Swapping residues in a nanobody against a PASTA domain-containing protein

The target is a PASTA domain-containing protein from Curtobacterium sp. 9128, possibly a single domain of it: MPVKAARSQAESEFKTVVALAPGTWPDGVPAPVPNDCTVEGRKGVQFTCFVEADAPDDPKRLANDAKKHWTDQGYELTETEKHIDEATGAIYAVVAKADGKPSASMSASKIRAHVYVNSICVPGDPDEYR

The starting binder is a nanobody of 119 residues: QVQLVESGGGLVQAGGSLRLSCAASGITVSSYIMGWYRQAPGKERELVAGIIPGSDAGYYADSVKGRFTISRDNAKNTVYLQMNSLKPEDTAVYYCAAYKPGDFANHYWGQGTQVTVSS

Predicted starting complex, target first:
Amino acid sequence: MPVKAARSQAESEFKTVVALAPGTWPDGVPAPVPNDCTVEGRKGVQFTCFVEADAPDDPKRLANDAKKHWTDQGYELTETEKHIDEATGAIYAVVAKADGKPSASMSASKIRAHVYVNSICVPGDPDEYR
Amino acid sequence: QVQLVESGGGLVQAGGSLRLSCAASGITVSSYIMGWYRQAPGKERELVAGIIPGSDAGYYADSVKGRFTISRDNAKNTVYLQMNSLKPEDTAVYYCAAYKPGDFANHYWGQGTQVTVSS
């Protein structure tokens, strides 16, 4: 897959997940960040899309909506619900993986939520895309 | 064992500056989402600033934008929070946090450092 196609695939998935909860996420989503990776022993690039929201109203619903979205798209899911401490409360997390698709996660608690999407790793130099 | 140790808190006059440090061991700060959170008495813990793998740019709560700067030194495995133009409402315990997306069990907090801003 070409580098720009891998970037666009990750951006598209990221924007779709953010759009599931209008009004939750800050405006002006940051541009994808190029990161180093290795593919078949070669230098690679992957693109990270990320956003954090402060104190979401319904962290369990955020995680469940992301879960439904990724289930409908055929992702393999790992879910976690864990009480951390009194200040954080419970964290609800969903991690989604599928071959040839961006990896993604949603994590939410009463103090924060975030979406994290990585493109597939493709041959290339991250420095060319900074 | 993962350990996050905050330092650099103290008492400062309004308008002053402080630099907080978070020294990490047991993780590599360049591979984690690193953040600063704060909690004032009787309030919920809230985001102050964060930084993700692969970026030198931080993200910030609206209340601190333009005044606070997060940075990291990968060689020292340390994250900093430069706090300028401090206000009494910045008074809180400040916590360093680390987590890795896709690995929920790797959510770590430091013990916190007190920042007190007097008018």
């Amino acid at each position: 897959m070409p580098v720009k196609a891998a970037r666009s695939q990750a951006e598209s998935e990221f924007k779709t997940v953010v759009a599931l909860a209008p009004g939750t996420w800050p405006d002006g989503v940051p541009a994808p960040v190029p990161n180093d990776c290795t593919v078949e022993g070669r230098k690679g690039v992957q693109f990270t899309c990320f956003v954090e929201a402060d104190a979401p109203d319904d962290p369990k619903r955020l995680a469940n909506d992301a879960k439904k979205h990724w289930t409908d798209q055929g992702y393999e899911l790992t879910e976690t619900e864990k009480h951390i401490d009194e200040a954080t409360g419970a964290i609800y997390a969903v991690v989604a993986k599928a071959d040839g698709k961006p990896s993604a996660s949603m994590s939410a608690s009463k103090i924060r939520a975030h979406v994290y999407v990585n493109s597939i790793c493709v041959p290339g130099d991250p420095d060319e895309y900074r | 064992q993962v350990q996050l140790v905050e330092s650099g808190g103290g008492l400062v006059q309004a308008g002053g500056s402080l630099r907080l440090s978070c020294a990490a061991s047991g993780i590599t700060v360049s591979s984690y989402i690193m953040g600063w959170y704060r909690q004032a008495p009787g309030k919920e813990r809230e985001l102050v600033a964060g930084i993700i793998p692969g970026s030198d740019a931080g993200y910030y709560a609206d209340s601190v934008k333009g005044r606070f700067t997060i940075s990291r030194d990968n060689a020292k495995n340390t994250v900093y929070l430069q706090m300028n133009s401090l206000k009494p409402e910045d008074t809180a315990v400040y916590y360093c946090a680390a987590y890795k997306p896709g690995d929920f069990a790797n959510h770590y907090w430091g013990q916190g450092t007190q920042v007190t801003v007097s008018s």

The site lies mostly on the target's strands, where Phe50, Tyr116 and several aliphatic side chains offer greasy surface beside the charged Glu52 and Arg112. The binder meets it with all three CDR loops and part of its framework. Residues are numbered sequentially along each chain, without an antibody scheme. All structures and changes in binding here are computed, and none is measured. Each variant is made from, and compared with, the best design so far, called the parent sequence.

Variant 1. The binder's Ile33 goes to Tyr, Gly54 to Ser and Pro101 to Arg. Ile33 rests on the target's Phe50 and Tyr116, the Gly54 backbone hydrogen-bonds to target Asn35, and Pro101 also lies against Tyr116. Once these swaps are introduced, the nanobody is predicted to bind far more weakly. No reliable pose emerges. Two larger side chains may crowd Tyr116, but the swaps cannot be judged separately.

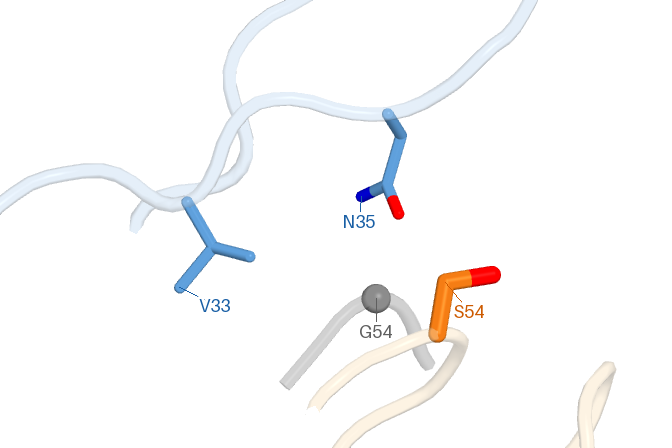
Gly54 to Ser near target Val33 and Asn35, with the variant overlaid on the parent's pose and the old side chain in gray, the new one in orange and target residues in blue. In every panel, a dashed line is a polar contact in that particular model; a bond that most other predictions lack is treated as absent in the text.

Variant 2. The binder's Ile33 goes to Asn and Pro101 to Ala, changing two residues that touch target Tyr116. The pair makes predicted binding much weaker, and the binder's placement is uncertain. Both swaps remove hydrocarbon surface, which the target's aromatic rings may need as a partner.

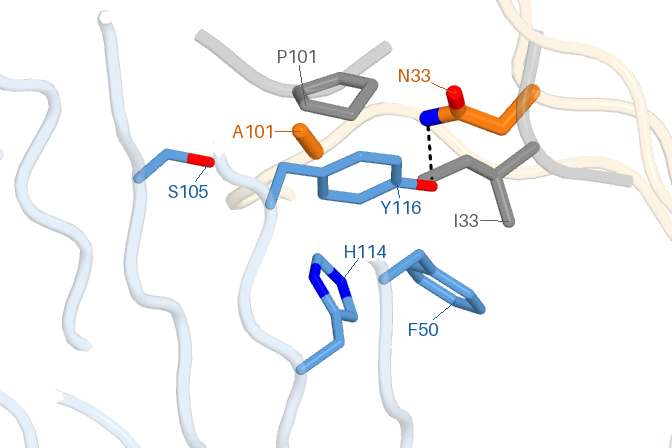
Ile33 to Asn and Pro101 to Ala, with target Phe50, His114 and Tyr116.

Variant 3. In CDR3, Tyr99 goes to Arg, Pro101 to Ala and Gly102 to Asp. Tyr99 lies against the target's Arg112 and hydrogen-bonds to its His114, Pro101 meets target Tyr116, and Gly102 grazes target Val95 and Ser105. The computed verdict is strongly destabilizing for binding. Without a dependable pose, repulsion between the new arginine and Arg112 is only one possible cause.

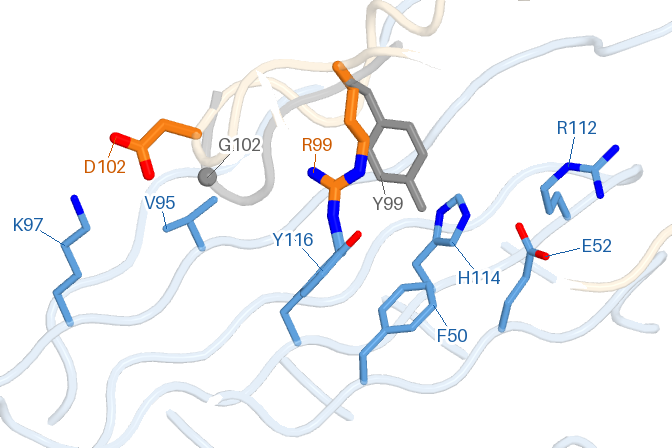
Tyr99 to Arg and Gly102 to Asp, with target Val95, Lys97, Arg112 and His114.

Variant 4. The binder's Ala105, a CDR3 residue with no lasting target contact, goes to Pro. Predicted binding goes down sharply, and the complex cannot be modelled with confidence. Contacts do not explain this. Proline restricts the backbone, so it may disturb the loop in this particular sequence.

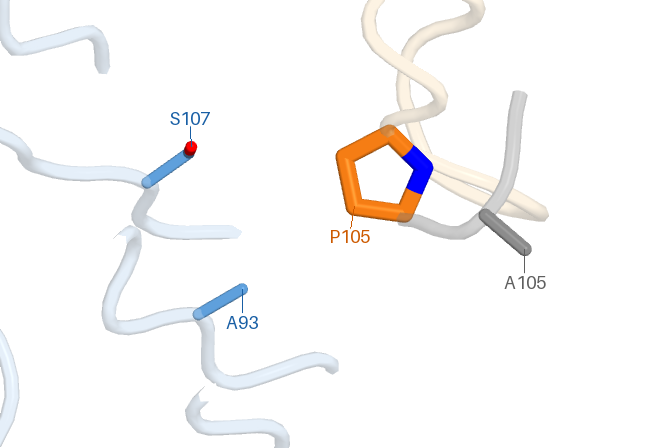
Ala105 to Pro, overlaid on the parent's pose, with target Ala93 and Ser107.

Variant 5. The binder's Ile33 goes to Trp and Ile52 to Gln. Both isoleucines touch target Phe50, with Ile33 also reaching target Tyr116 and Ile52 reaching target Val33. The change is predicted to hurt binding badly, leaving no trustworthy pose. Tryptophan may be too bulky here, or glutamine too polar for its greasy neighbors.

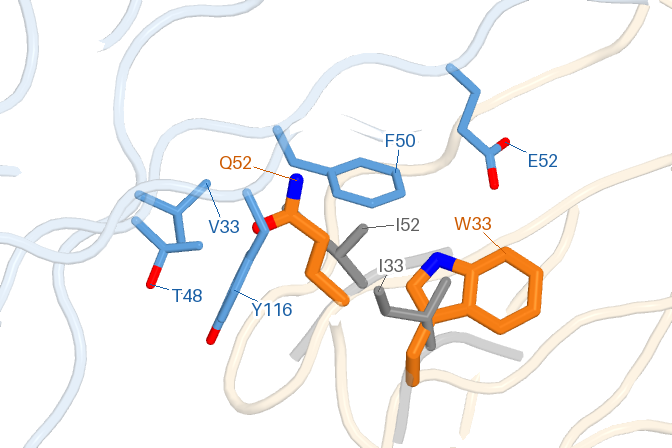
Ile33 to Trp and Ile52 to Gln, with target Val33, Phe50 and Tyr116.

Variant 6. The binder's Ile52 goes to Trp, Tyr59 to Lys and Phe104 to Tyr. Ile52 and Tyr59 share target Phe50, Tyr59 also hydrogen-bonds to target Glu52, and Phe104 sits on target Ala93. This variant's modelled binding falls far short of the parent sequence's. Its pose is unresolved, though disrupted packing around Phe50 is a reasonable suspect.

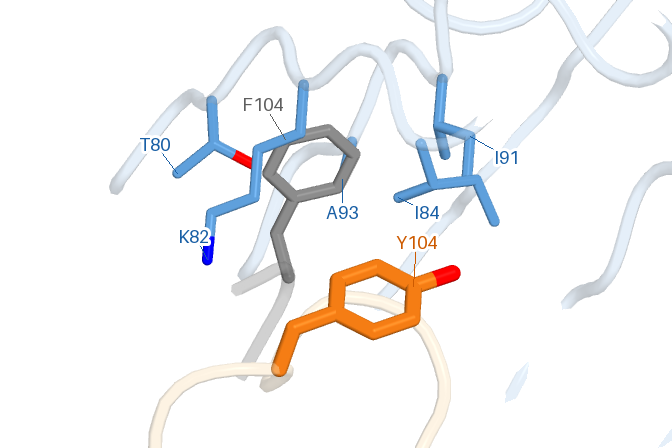
Phe104 to Tyr, with target Thr80, Lys82, Ile91 and Ala93.

Variant 7. The binder's Gly54, whose backbone bonds to target Asn35, goes to Ile, and Phe104, which covers target Ala93, goes to Met. With both in place, the nanobody becomes a far weaker binder in the prediction, again without a settled pose. Glycine allows backbone angles that isoleucine resists, so CDR2 may be strained, but the methionine could also contribute. The starting design is still the parent sequence.

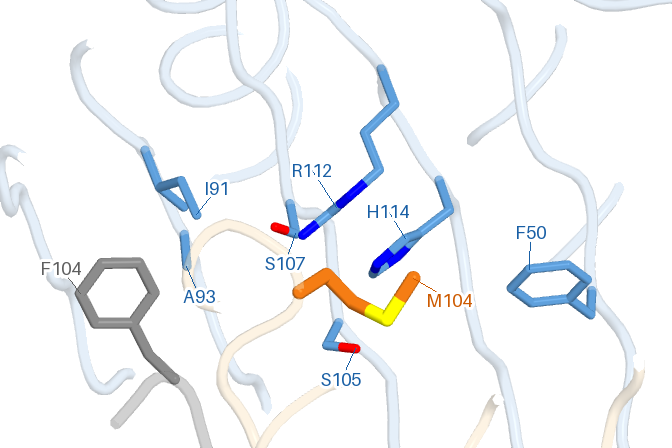
Phe104 to Met, overlaid on the parent's pose, with target Ile91, Ala93 and Ser107.

Variant 8. In CDR3, Gly102 goes to Leu, Phe104 to Ile and Ala105 to Pro. Of the old residues, only Phe104 has a firm contact, with target Ala93. Together the swaps make predicted binding stronger. Leu102 spreads over the target's Ser103, Ala104, Tyr116 and Asn118, and its backbone hydrogen-bonds to target Lys97. Ile104 meets target Thr78, Pro105 takes over Ala93, and the binder's Asn106 gains a hydrogen bond to target Lys82. The loop seems to settle differently and cover more surface. The proline that fared so poorly alone is accommodated here, so a swap's effect can depend on its neighbors. All three are carried forward.

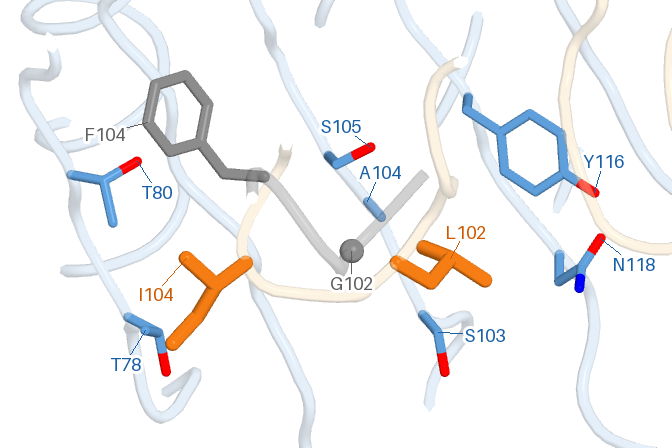
Gly102 to Leu and Phe104 to Ile, with target Thr78, Ser103, Ala104, Tyr116 and Asn118.

Variant 9. The binder's Pro53 goes to Asp and His107 to Glu. Pro53 only brushes the target's Asn35 and Tyr116, while His107 touches target Ile91 and hydrogen-bonds to target Arg112. The computed verdict is strongly stabilizing for binding. Asp53 lies against Tyr116 and hydrogen-bonds to it, and Glu107 forms a salt bridge with Arg112 while touching target Ile84. The binder's Ile104 leaves target Thr78, but its Pro105 gains target Val95. Each carboxylate finds a suitable hydrogen-bond donor, which probably explains the gain, though their shares are unknown. Both join the parent sequence.

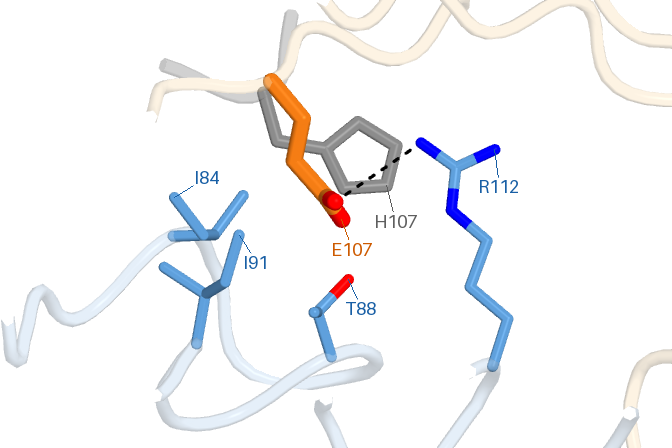
His107 to Glu, with target Ile84, Thr88, Ile91 and Arg112.

Variant 10. In CDR2, Ser55 goes to Phe and Tyr59 to Trp. Ser55 now just skims the target's Val33 and Asn35, while Tyr59 packs against target Phe50 and hydrogen-bonds to target Glu52. Predicted binding goes down steeply. Phe55 reaches the target's Pro30, Val33 and Phe50, and Trp59 keeps the tyrosine's contacts. However, the binder's Ile33 loses target Tyr116, and its Ile52 shifts from target Val33 to Tyr116. The added bulk may displace neighbors that already fit well.

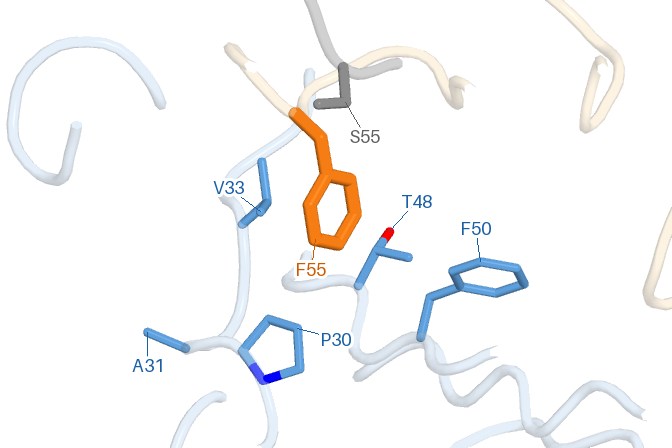
Ser55 to Phe, with the parent overlaid on the new pose, beside target Pro30, Val33 and Phe50.

Variant 11. The binder's Leu102 goes to Gly and Pro105 to Phe. Leu102 covers the patch around target Tyr116 and Asn118, and Pro105 touches the target's Thr80, Ala93 and Val95. The change is predicted to hurt binding. Gly102 hardly reaches Val95, while Phe105 keeps Ala93 and adds target Ser107. Losing the leucine's packing is a likely cost, though the phenylalanine may share the blame.

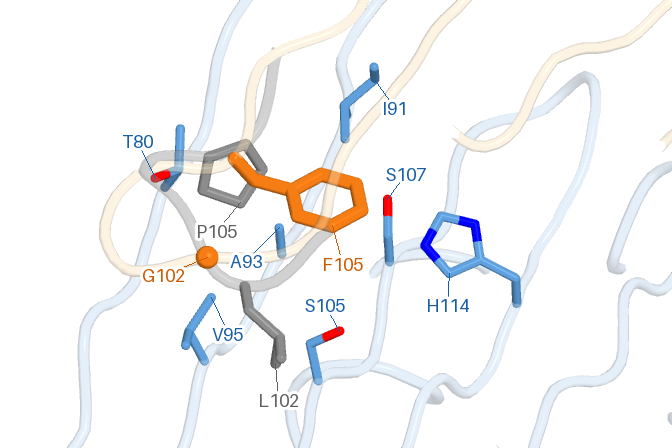
Leu102 to Gly and Pro105 to Phe, with target Thr80, Ala93, Val95 and Ser107.

Variant 12. The binder's Leu102, which spans the target's Ser103, Ala104, Tyr116 and Asn118, goes to Thr. In the prediction, this variant underperforms the parent sequence. Thr102 retains only Tyr116, and a new salt bridge from the binder's Asp103 to target Lys97 does not make up the difference. This single swap suggests that leucine's longer nonpolar side chain matters.

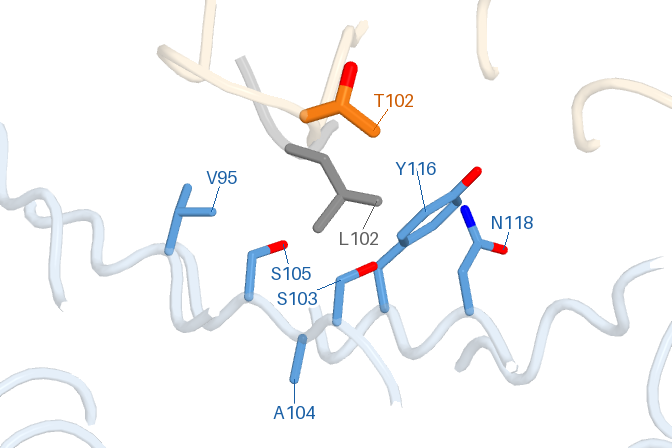
Leu102 to Thr, with target Ser103, Ala104, Tyr116 and Asn118.

Variant 13. The binder's Pro105, resting on the target's Thr80, Ala93 and Val95, goes to Asn. Once asparagine is introduced, the nanobody is predicted to be a tighter binder. Asn105 takes over the hydrogen bond to target Lys82 from the binder's Asn106. The binder's Ile104 regains target Thr78 and its Tyr99 packs against target Arg112, although a few other contacts lapse. A more flexible backbone and an amide facing the lysine may let the loop seat itself better. Asn105 is carried forward.

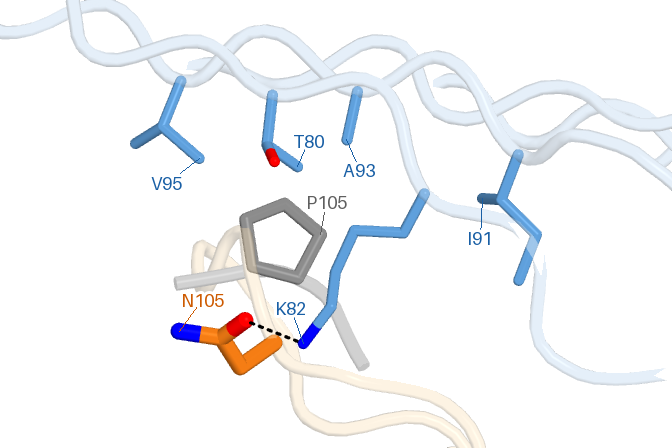
Pro105 to Asn, with target Thr80, Lys82, Ala93 and Val95.

Variant 14. The binder's Tyr59, which lies against target Phe50 and hydrogen-bonds to target Glu52, goes to Lys. This makes modelled binding much weaker. Despite its opposite charge, Lys59 scarcely meets Glu52, and the Phe50 contact disappears. The binder's Leu47 also loses Glu52, and its Ile33 loses target Tyr116. The ring probably supplies packing and holds a donor in place, which a flexible lysine fails to do.

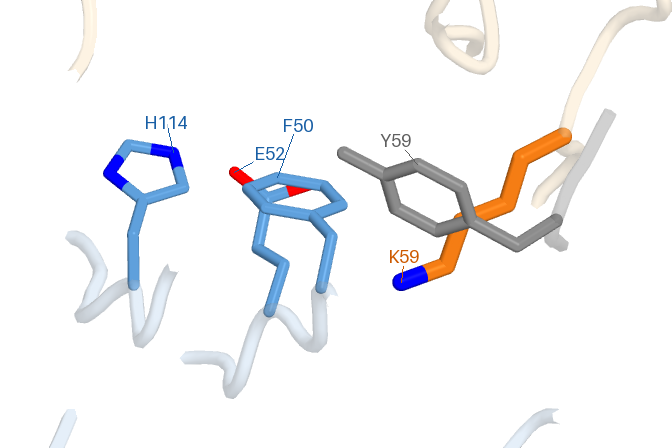
Tyr59 to Lys, with target Phe50, Glu52 and His114.

Variant 15. The binder's Pro101, which rests on target Tyr116, goes to Arg. The computed verdict is strongly destabilizing for binding. Arg101 keeps Tyr116 and adds hydrogen bonds to the target's Thr48 and Asn118, while the binder's Asp53 stops packing against Tyr116. These contacts hardly account for so large a drop. Partly burying a charge, or giving up proline's rigidity, may cost more than the new bonds return.

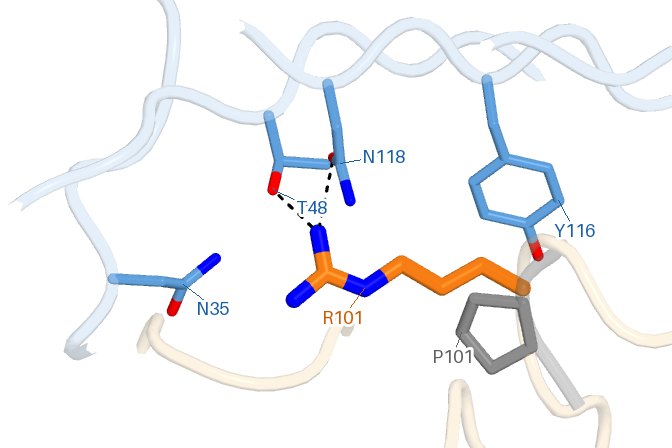
Pro101 to Arg, with target Asn35, Thr48, Tyr116 and Asn118.

Variant 16. The binder's Ile33, in contact with the target's Phe50 and Tyr116, goes to Arg. Predicted binding goes down. Arg33 keeps Phe50, touches target His114 and forms a salt bridge with target Glu52, but it leaves Tyr116. The binder's Asn105 also loses its bond to target Lys82. A compact hydrophobic residue seems to suit this aromatic patch better than a long charged one, even when the charge finds a partner.

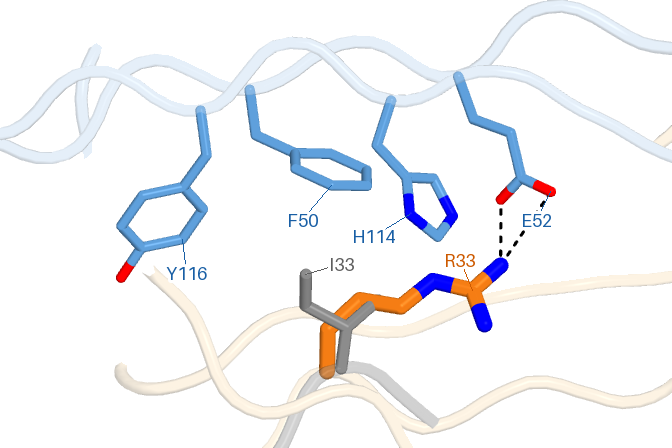
Ile33 to Arg, with target Phe50, Glu52, His114 and Tyr116.

The best design overall is variant 13, which has a confidently modelled interface and is predicted to bind far better than the start. It carries Pro53 to Asp, Gly102 to Leu, Phe104 to Ile, Ala105 to Asn and His107 to Glu: QVQLVESGGGLVQAGGSLRLSCAASGITVSSYIMGWYRQAPGKERELVAGIIDGSDAGYYADSVKGRFTISRDNAKNTVYLQMNSLKPEDTAVYYCAAYKPLDINNEYWGQGTQVTVSS

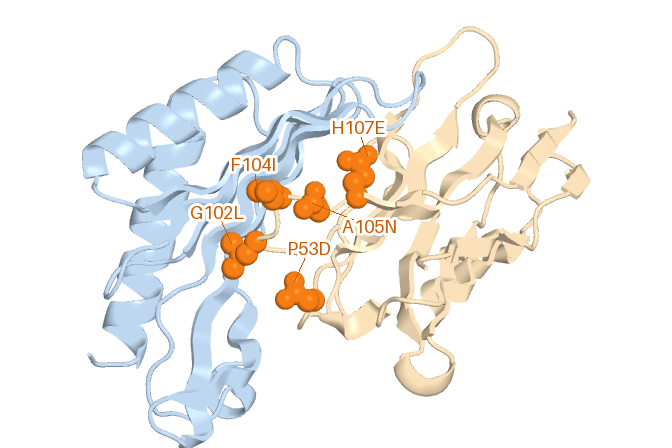
The whole final complex, with the target in pale blue, the binder in pale orange and the side chains that differ from the start as orange spheres.

Against this target, the predictions favor close-fitting nonpolar side chains around its Phe50 and Tyr116, supplied by the binder's Ile33, Ile52, Pro101 and Leu102. They favor tyrosine at binder position 59, where it both packs on Phe50 and hydrogen-bonds to target Glu52. In the final model, the binder's Tyr99 lies against the target's Arg112 and His114, and its Ile104 covers target Thr78 through Thr80, Ala93 and Val95. Framework residues Tyr37, Arg45, Leu47 and Trp109 extend the interface over the target's Glu52 and Ile111.

Around this core, the predictions favor polar groups with a matching partner: the binder's Asn105 for target Lys82 and, tested only as a pair, its Asp53 for target Tyr116 and Glu107 for target Arg112. They disfavor positive charges in place of the binder's Ile33, Tyr59 or Pro101, a shorter side chain at 102, and added bulk in CDR2, although that bulk was only tested in combinations. A new salt bridge or hydrogen bond is not enough to improve predicted binding when it comes at the expense of good packing.